Mutating a minibinder against an InsQ/TnpB family protein

The target is an RNA-guided endonuclease of the InsQ/TnpB family from Parasutterella excrementihominis.

Target sequence: MLIRRGFKFELKPNGMQSQLMKQFCGCARYVYNRTLSLERSLYKKDNKHSFKYAEAANRLPEWKKKNPFLKECHSQVLQQSLKDLNQAYTNFFRKRANFPKYKEKFRNDSIRFPQGVELDEAKQQIRLPKIGWVGYRKSRDIMGAIKNVTAADVARSGMSAYRLSMKFPHLLRTLQK

Starting binder: MLKKPTLNTFFALEDIFKSWEKRKRELGIYRLSKKDRKLLKKILKEYKMSKEVRRFWERILNA

Here is the predicted structure of the unmutated complex.
């Protein structure tokens, strides 16, 4: 059985890194909302149209040409934004009954790096693609291999959180046998 | 068996809810239109959702 644990640490970006992270959040939000709007329009034209990640992802190159600010964002962040849309409506059907909600501006702004991050525990730094090595405040030991990181922009302190997917090698080898 | 909801399932429910709110606010009518009732019944019958989400929509259906 695989056990996954999340870790939340405060990120300490410099001024340039903080601006890049805000730009990435804006790009992720743009792609999410633009895709949701487009998919709603397609649904109204043809009720049998369905959202497919591959089709949505194939639009990104043209959107980058028309909207050059999207080129500043790491491509996997944009791709992850499309996957987050898929998860958002699934969560609507699994959570307590509330009014349906879209992703909102200026609230819970975050970006997710599904891969390509590196951790240097000795220097307490994490390398985020295109952003570089960002310091973090260690609050506990990290166990396992870093796999998926979410950086969230919080109003109070610029605090960010990241999530690690950990696998216990002994449990994995046992289950595979 | 129950189907996994899709983005279209979400859009359909959003449209029903907005229409229901508008009728309630503007006309004082709490009951869904016949069209929306039929569609909501179909969605509740065919698609997976948690008990809490299902009960929310059932209350609207039976208002």
């Amino acid at each position: 059985m695989l056990i996954r644990r999340g870790f939340k640490f405060e990120l300490k970006p410099n001024g340039m890194q903080s601006q890049l992270m805000k730009q990435f959040c804006g790009c992720a939000r743009y792609v999410y909302n633009r895709t949701l709007s487009l998919e709603r329009s397609l649904y109204k034209k043809d009720n049998k149209h369905s959202f497919k990640y591959a089709e949505a992802a194939n639009r990104l190159p043209e959107w980058k040409k028309k909207n050059p600010f999207l080129k500043e964002c790491h491509s996997q962040v944009l791709q992850q934004s499309l996957k987050d849309l898929n998860q958002a409506y699934t969560n609507f059907f699994r959570k307590r009954a509330n009014f349906p909600k879209y992703k909102e501006k200026f609230r819970n702004d975050s970006i997710r790096f599904p891969q390509g991050v590196e951790l240097d525990e000795a220097k307490q730094q994490i390398r985020l693609p295109k952003i570089g090595w960002v310091g973090y405040r260690k609050s506990r030991d990290i166990m396992g291999a870093i796999k998926n990181v979410t950086a969230a922009d919080v109003a109070r302190s610029g605090m960010s959180a990241y999530r690690l997917s950990m696998k216990f090698p002994h449990l994995l080898r046992t289950l595979q046998k | 068996m129950l189907k996994k909801p899709t983005l279209n399932t979400f859009f359909a429910l959003e449209d029903i809810f907005k229409s229901w709110e508008k009728r309630k606010r503007e006309l004082g009518i709490y009951r869904l239109s016949k069209k929306d009732r039929k569609l909501l019944k179909k969605i509740l019958k065919e698609y997976k959702m948690s008990k809490e989400v299902r009960r929310f929509w059932e209350r609207i259906l039976n208002a």

All structures and binding effects here are computed rather than measured, and may be mistaken.

With p.Asp15Asn and p.Lys48Gly, would the binder be predicted to hold the target more firmly? No, less firmly, so the starting design remains the parent, meaning the best design so far. Binder Asp15 only grazes target Tyr43, as binder Lys48 does target Phe93. The mutant has no reliable pose, and these faint contacts do not explain why.

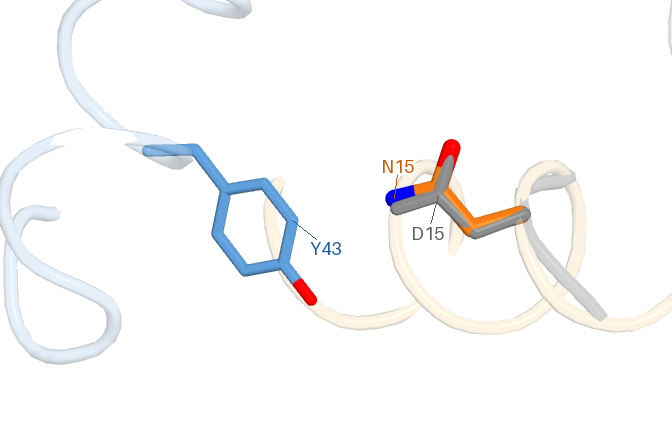
The p.Asp15Asn site on the parent's pose, with the old side chain gray, the new orange and target Tyr43 blue. Only one of the repeated predictions is pictured each time, with dashes for its possible hydrogen bonds; some don't hold up in repeat predictions, and the text doesn't count them.

Is predicted binding diminished by p.Phe10Glu? Yes, it is. Binder Phe10 nestles against target Phe92, Phe93, Pro100 and Tyr102, whereas the mutant cannot be placed confidently. This hydrophobic patch is probably a poor home for a carboxylate.

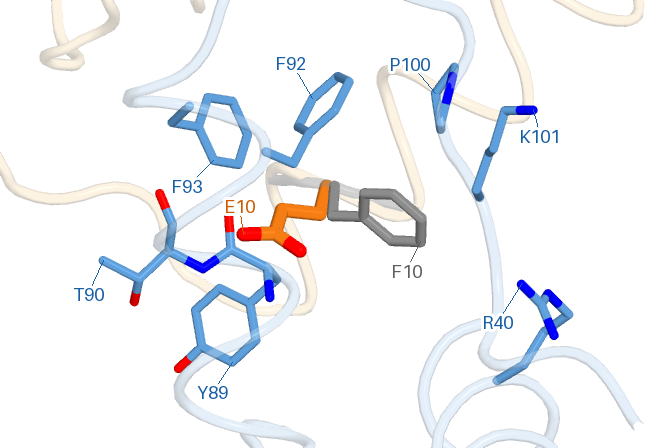
The p.Phe10Glu mutation, overlaid on the parent's pose near target Phe92, Phe93 and Pro100.

How does the mutant with p.Phe10Met and p.Glu14Gln compare? It is predicted to bind more tightly and becomes the parent. Flexible Met10 keeps target Phe92, Phe93 and Pro100, trading Tyr102 for Tyr89. Gln14 gives up a salt bridge with target Arg40 and rests on Phe99. Binder Asp15 now pairs with that arginine, though binder Lys18 brings a like charge close. This mutant alone cannot apportion the credit.

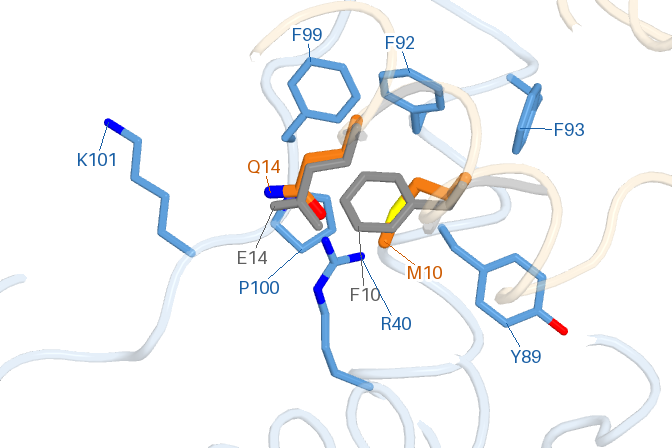
The p.Phe10Met and p.Glu14Gln mutations, with target Arg40, Tyr89, Phe92, Phe93, Phe99 and Pro100.

Is p.Phe17Tyr a gain, a loss or a wash? A predicted gain, and it is carried forward. Both rings lie against target Phe99, so the added hydroxyl has no evident partner. Binder Lys18 is no longer near target Arg40, which might ease repulsion.

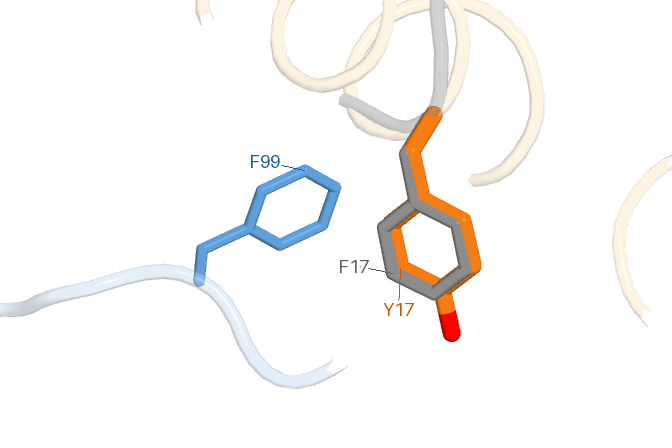
The p.Phe17Tyr mutation beside target Phe99.

What does p.Leu7Met do to the interaction? It tightens it in the model and joins the parent. Met7, in the binder's first helix, keeps leucine's contacts with target Glu39, Phe51 and Tyr89 and also reaches Leu85. The longer, unbranched chain may fill this site better.

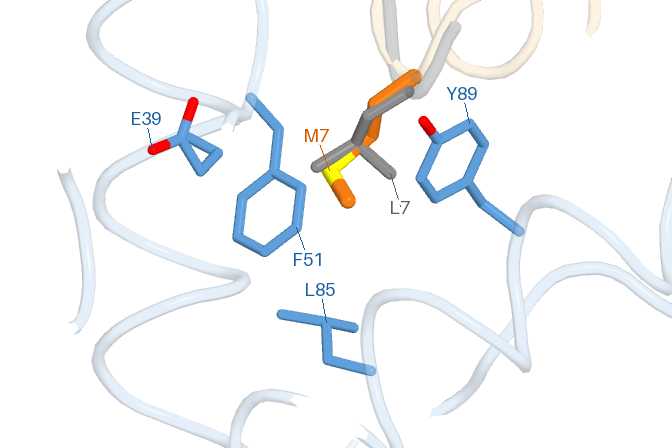
The p.Leu7Met mutation among target Glu39, Phe51, Leu85 and Tyr89.

Does p.Asp15Ser impair predicted binding? Yes, severely. In this parent, Asp15 forms salt bridges with target Arg40 and Lys44. Short, neutral serine cannot replace them, which likely explains why no dependable complex emerges.

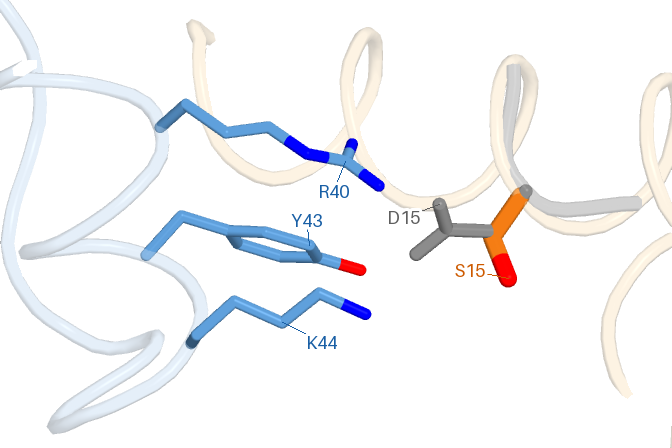
The p.Asp15Ser mutation on the parent's pose, with target Arg40, Tyr43 and Lys44.

Would p.Ala12Val with p.Val53Thr give a firmer predicted hold? No, a far weaker one, with an uncertain pose. Binder Ala12 merely brushes target Tyr43, while Val53, in the binder's third helix, meets target Phe93, Lys95 and Arg96. Added bulk at 12, added polarity at 53, or both could be responsible.

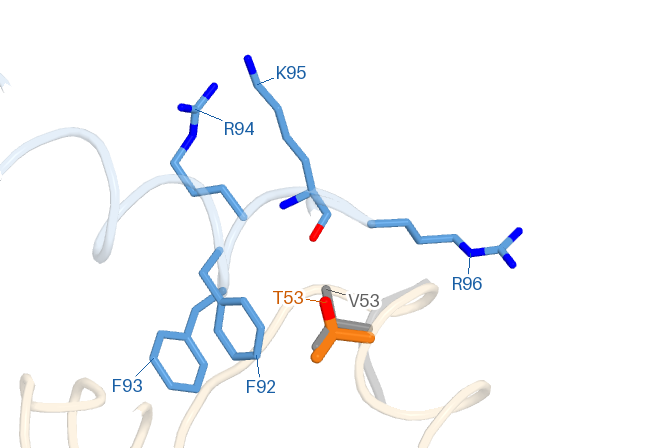
The p.Val53Thr site on the parent's pose, near target Phe93, Lys95 and Arg96.

Is modelled binding diminished in the p.Met49Glu mutant? Yes, greatly. Met49, in a binder loop, leans on target Phe93; glutamate meets Phe92 instead. Binder Pro5 and Thr9 also lose target Phe93, and Met10 loses target Pro100. The charge seems to unsettle this hydrophobic cluster, despite new contacts elsewhere.

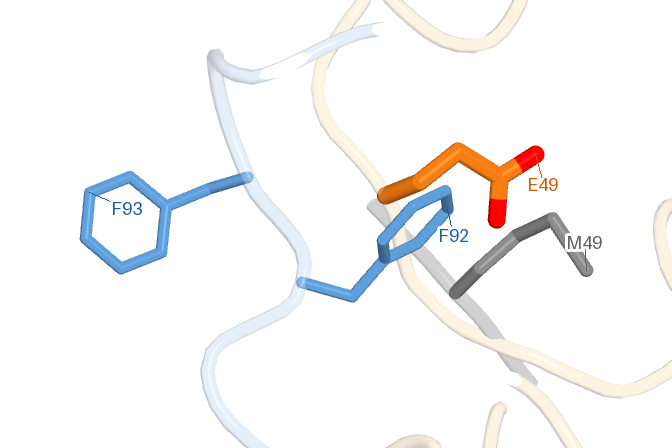
The p.Met49Glu mutation with target Phe92 and Phe93.

How does the p.Tyr17Asn mutant compare with the parent? It is expected to bind far more weakly, and its placement is unreliable. Small, polar asparagine probably cannot cover target Phe99 as tyrosine and phenylalanine do.

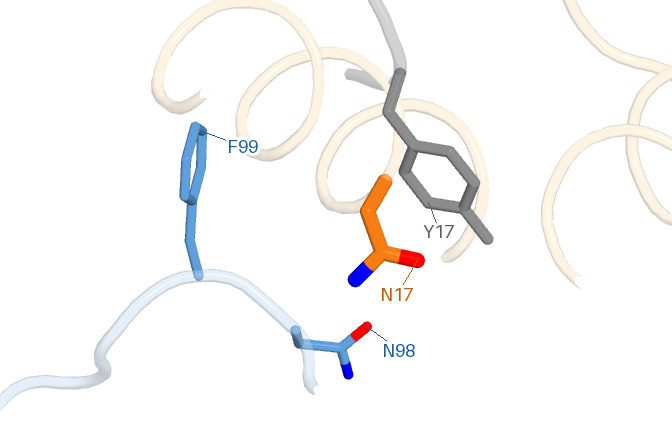
The p.Tyr17Asn mutation with target Asn98 and Phe99.

Gain, loss or wash for p.Ala12Lys? A large predicted loss. Alanine skims target Tyr43, while lysine finds no lasting partner. Hydrogen bonds from binder Asn8 to target Asn47 and from binder Phe11 to target Arg40 disappear. Position 12 may need to stay small, which would also fit the earlier valine mutant.

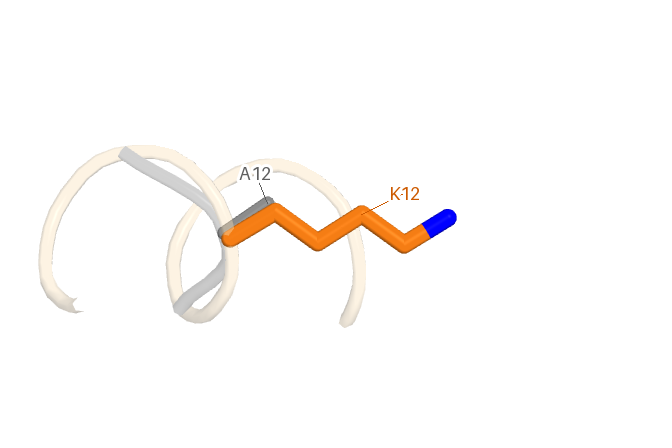
The p.Ala12Lys mutation, with the parent laid onto the new pose and no target residue close enough to draw.

What do p.Asn8Ile and p.Met49Leu together do to the interaction? They loosen it sharply in the prediction, leaving no trustworthy pose. Binder Asn8 touches target Tyr43 and hydrogen bonds to the backbone of Asn47 and His49, bonds an isoleucine side chain cannot make. Branched leucine may also fit target Phe93 less well than methionine; the two effects cannot be separated.

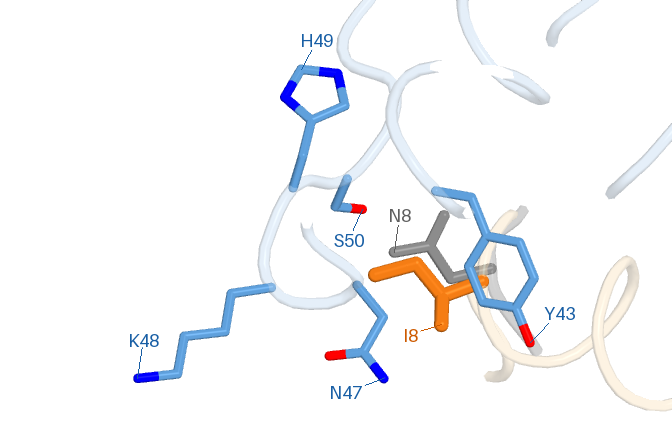
The p.Asn8Ile site on the parent's pose, near target Tyr43, Asn47 and His49.

Does p.Asn62Lys impair predicted binding? No, it stays about the same, and the parent is kept. Neither residue, near the end of the binder's third helix, makes persistent contact with the target.

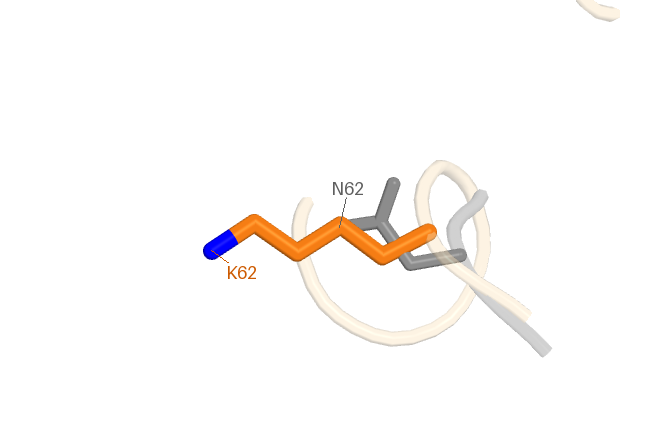
The p.Asn62Lys mutation, with no target residue near enough to show.

Had the binder carried p.Met7Val and p.Phe11Val, would its modelled grip be firmer? No, far weaker, with no convincing pose. Binder Met7 reaches target Glu39, Phe51, Leu85 and Tyr89, while Phe11 covers target Leu36, Glu39, Arg40 and Tyr43. Short valines probably leave gaps and favor a helix less, though either mutation could dominate.

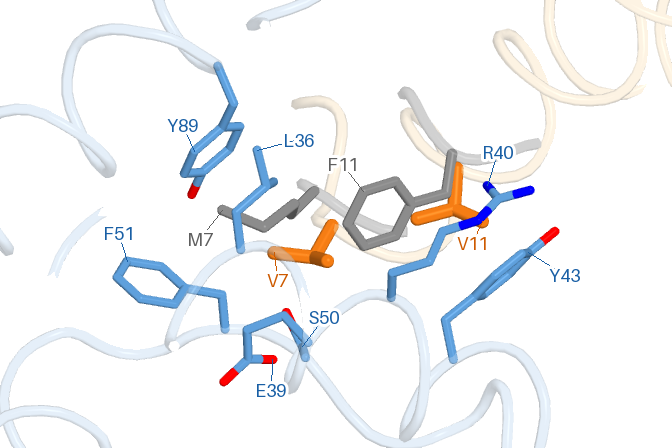
The p.Met7Val and p.Phe11Val mutations on the parent's pose, near target Leu36, Glu39, Arg40, Tyr43, Phe51 and Tyr89.

Is predicted binding diminished by p.Phe11Trp with p.Trp57Phe? Yes, it is. Binder Trp11 keeps target Leu36, Arg40 and Tyr43 but loses Glu39 and the backbone hydrogen bond to Arg40. In the third helix, residue 57 switches from target Phe99 to Phe92, and binder Met49 loses target Phe93. Ring size may matter at either position.

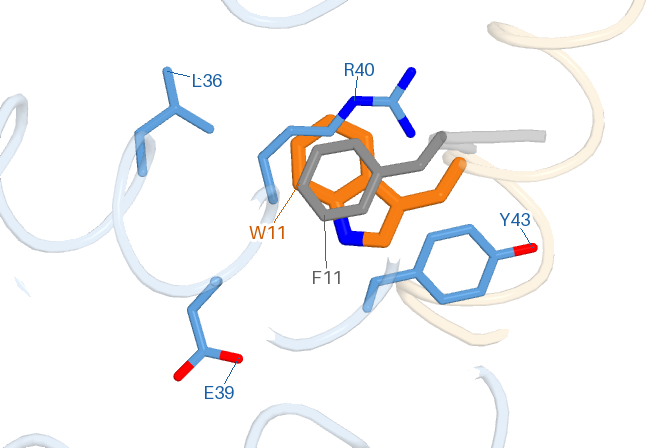
The p.Phe11Trp site with target Leu36, Glu39, Arg40 and Tyr43.

How does p.Val53Ala fare against the parent? It is predicted to bind more weakly. Valine sits against target Phe93, Lys95 and Arg96, whereas alanine hardly reaches Phe92 and Phe93. Binder Ser50 also loses its hydrogen bond to target Arg94, and Glu52 its contact with target Arg96. Valine's bulk apparently helps seat this stretch.

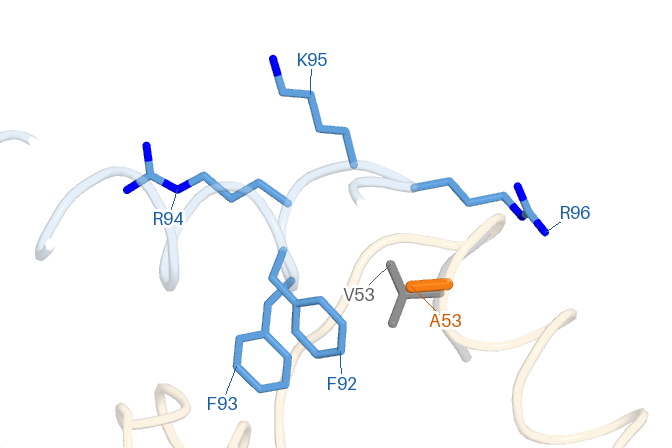
The p.Val53Ala mutation beside target Phe92 through Arg96.

Is p.Gln14Glu a gain, a loss or a wash? A predicted wash, so Gln14 stays. Glutamate keeps target Phe99 and restores the Arg40 salt bridge, while binder Phe11 loses its backbone hydrogen bond to that arginine. This reversal suggests that Met10 drove the earlier paired gain, although the parent has since changed.

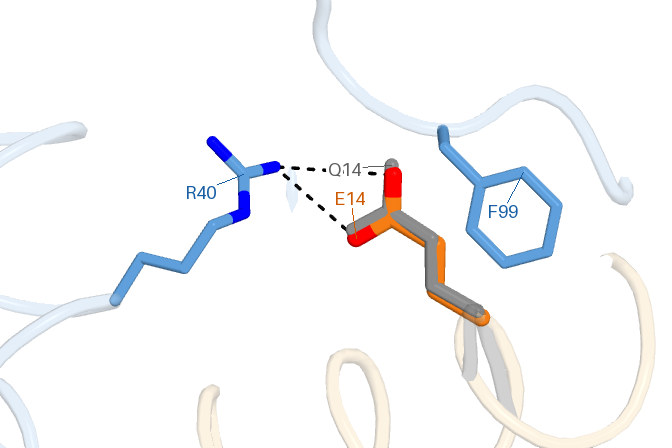
The p.Gln14Glu mutation with target Arg40 and Phe99.

What does p.Thr9Val do to the interaction? Nothing notable is predicted, and the parent stands. These similarly shaped residues both touch target Phe93, so threonine's hydroxyl appears dispensable.

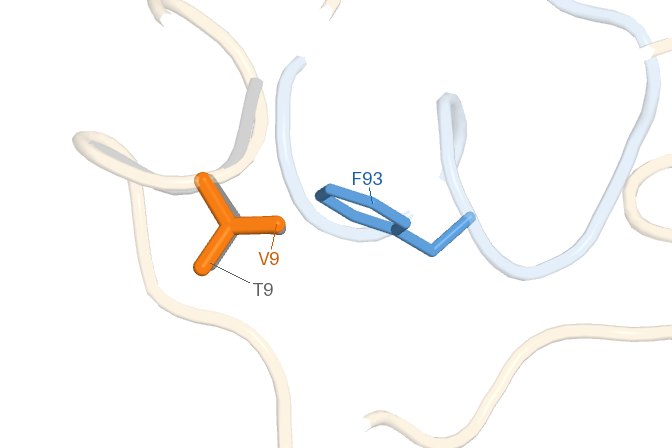
The p.Thr9Val mutation beside target Phe93.

Does p.Trp57Arg impair computed binding? Yes, badly, and the pose becomes uncertain. Binder Trp57 lies against target Phe99, and charged, flexible arginine is probably a poor substitute for its broad aromatic surface.

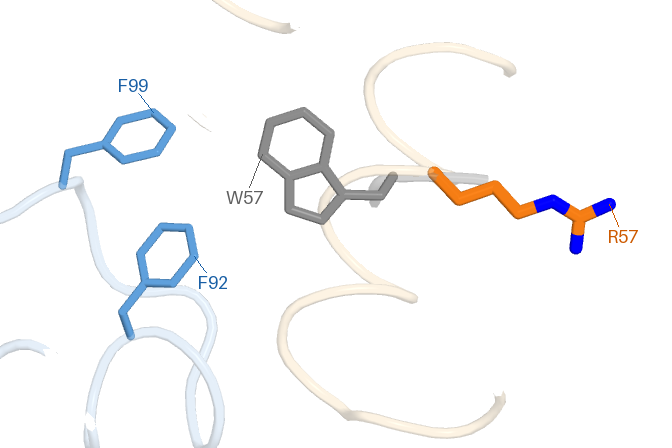
The p.Trp57Arg mutation on the parent's pose, with target Phe92 and Phe99.

The best design carries p.Leu7Met, p.Phe10Met, p.Glu14Gln and p.Phe17Tyr. It has a confidently modelled interface and is predicted to bind far better than the start. Its Lys18 again lies near target Arg40, so eased repulsion is a doubtful explanation for the Tyr17 gain.

Final binder: MLKKPTMNTMFALQDIYKSWEKRKRELGIYRLSKKDRKLLKKILKEYKMSKEVRRFWERILNA

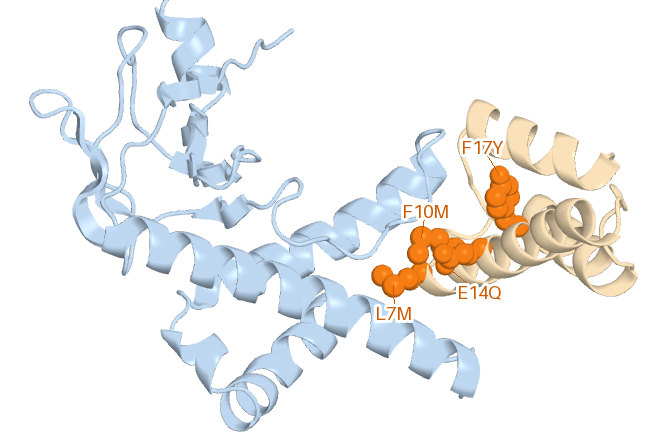
The final complex, with the target pale blue, the binder pale orange and side chains changed from the start as orange spheres.

The predictions favor a binder that covers the target's aromatic patch of Tyr89, Phe92, Phe93 and Phe99 with largely nonpolar side chains. On the binder, that means methionine at 7, 10 and 49, tyrosine at 17, valine at 53 and tryptophan at 57. Alongside, they favor Phe11 against the target helix bearing Leu36 and Tyr43, Asp15 paired with target Arg40 and Lys44, and Asn8 bonded to the target's loop backbone, although binder positions 8 and 11 are tested only in double mutants.

Binder positions 9, 14 and 62 tolerate the changes tried. The predictions argue against putting charge at 10, 49 or 57, removing it at 15, enlarging 12, or shrinking 17 or 53.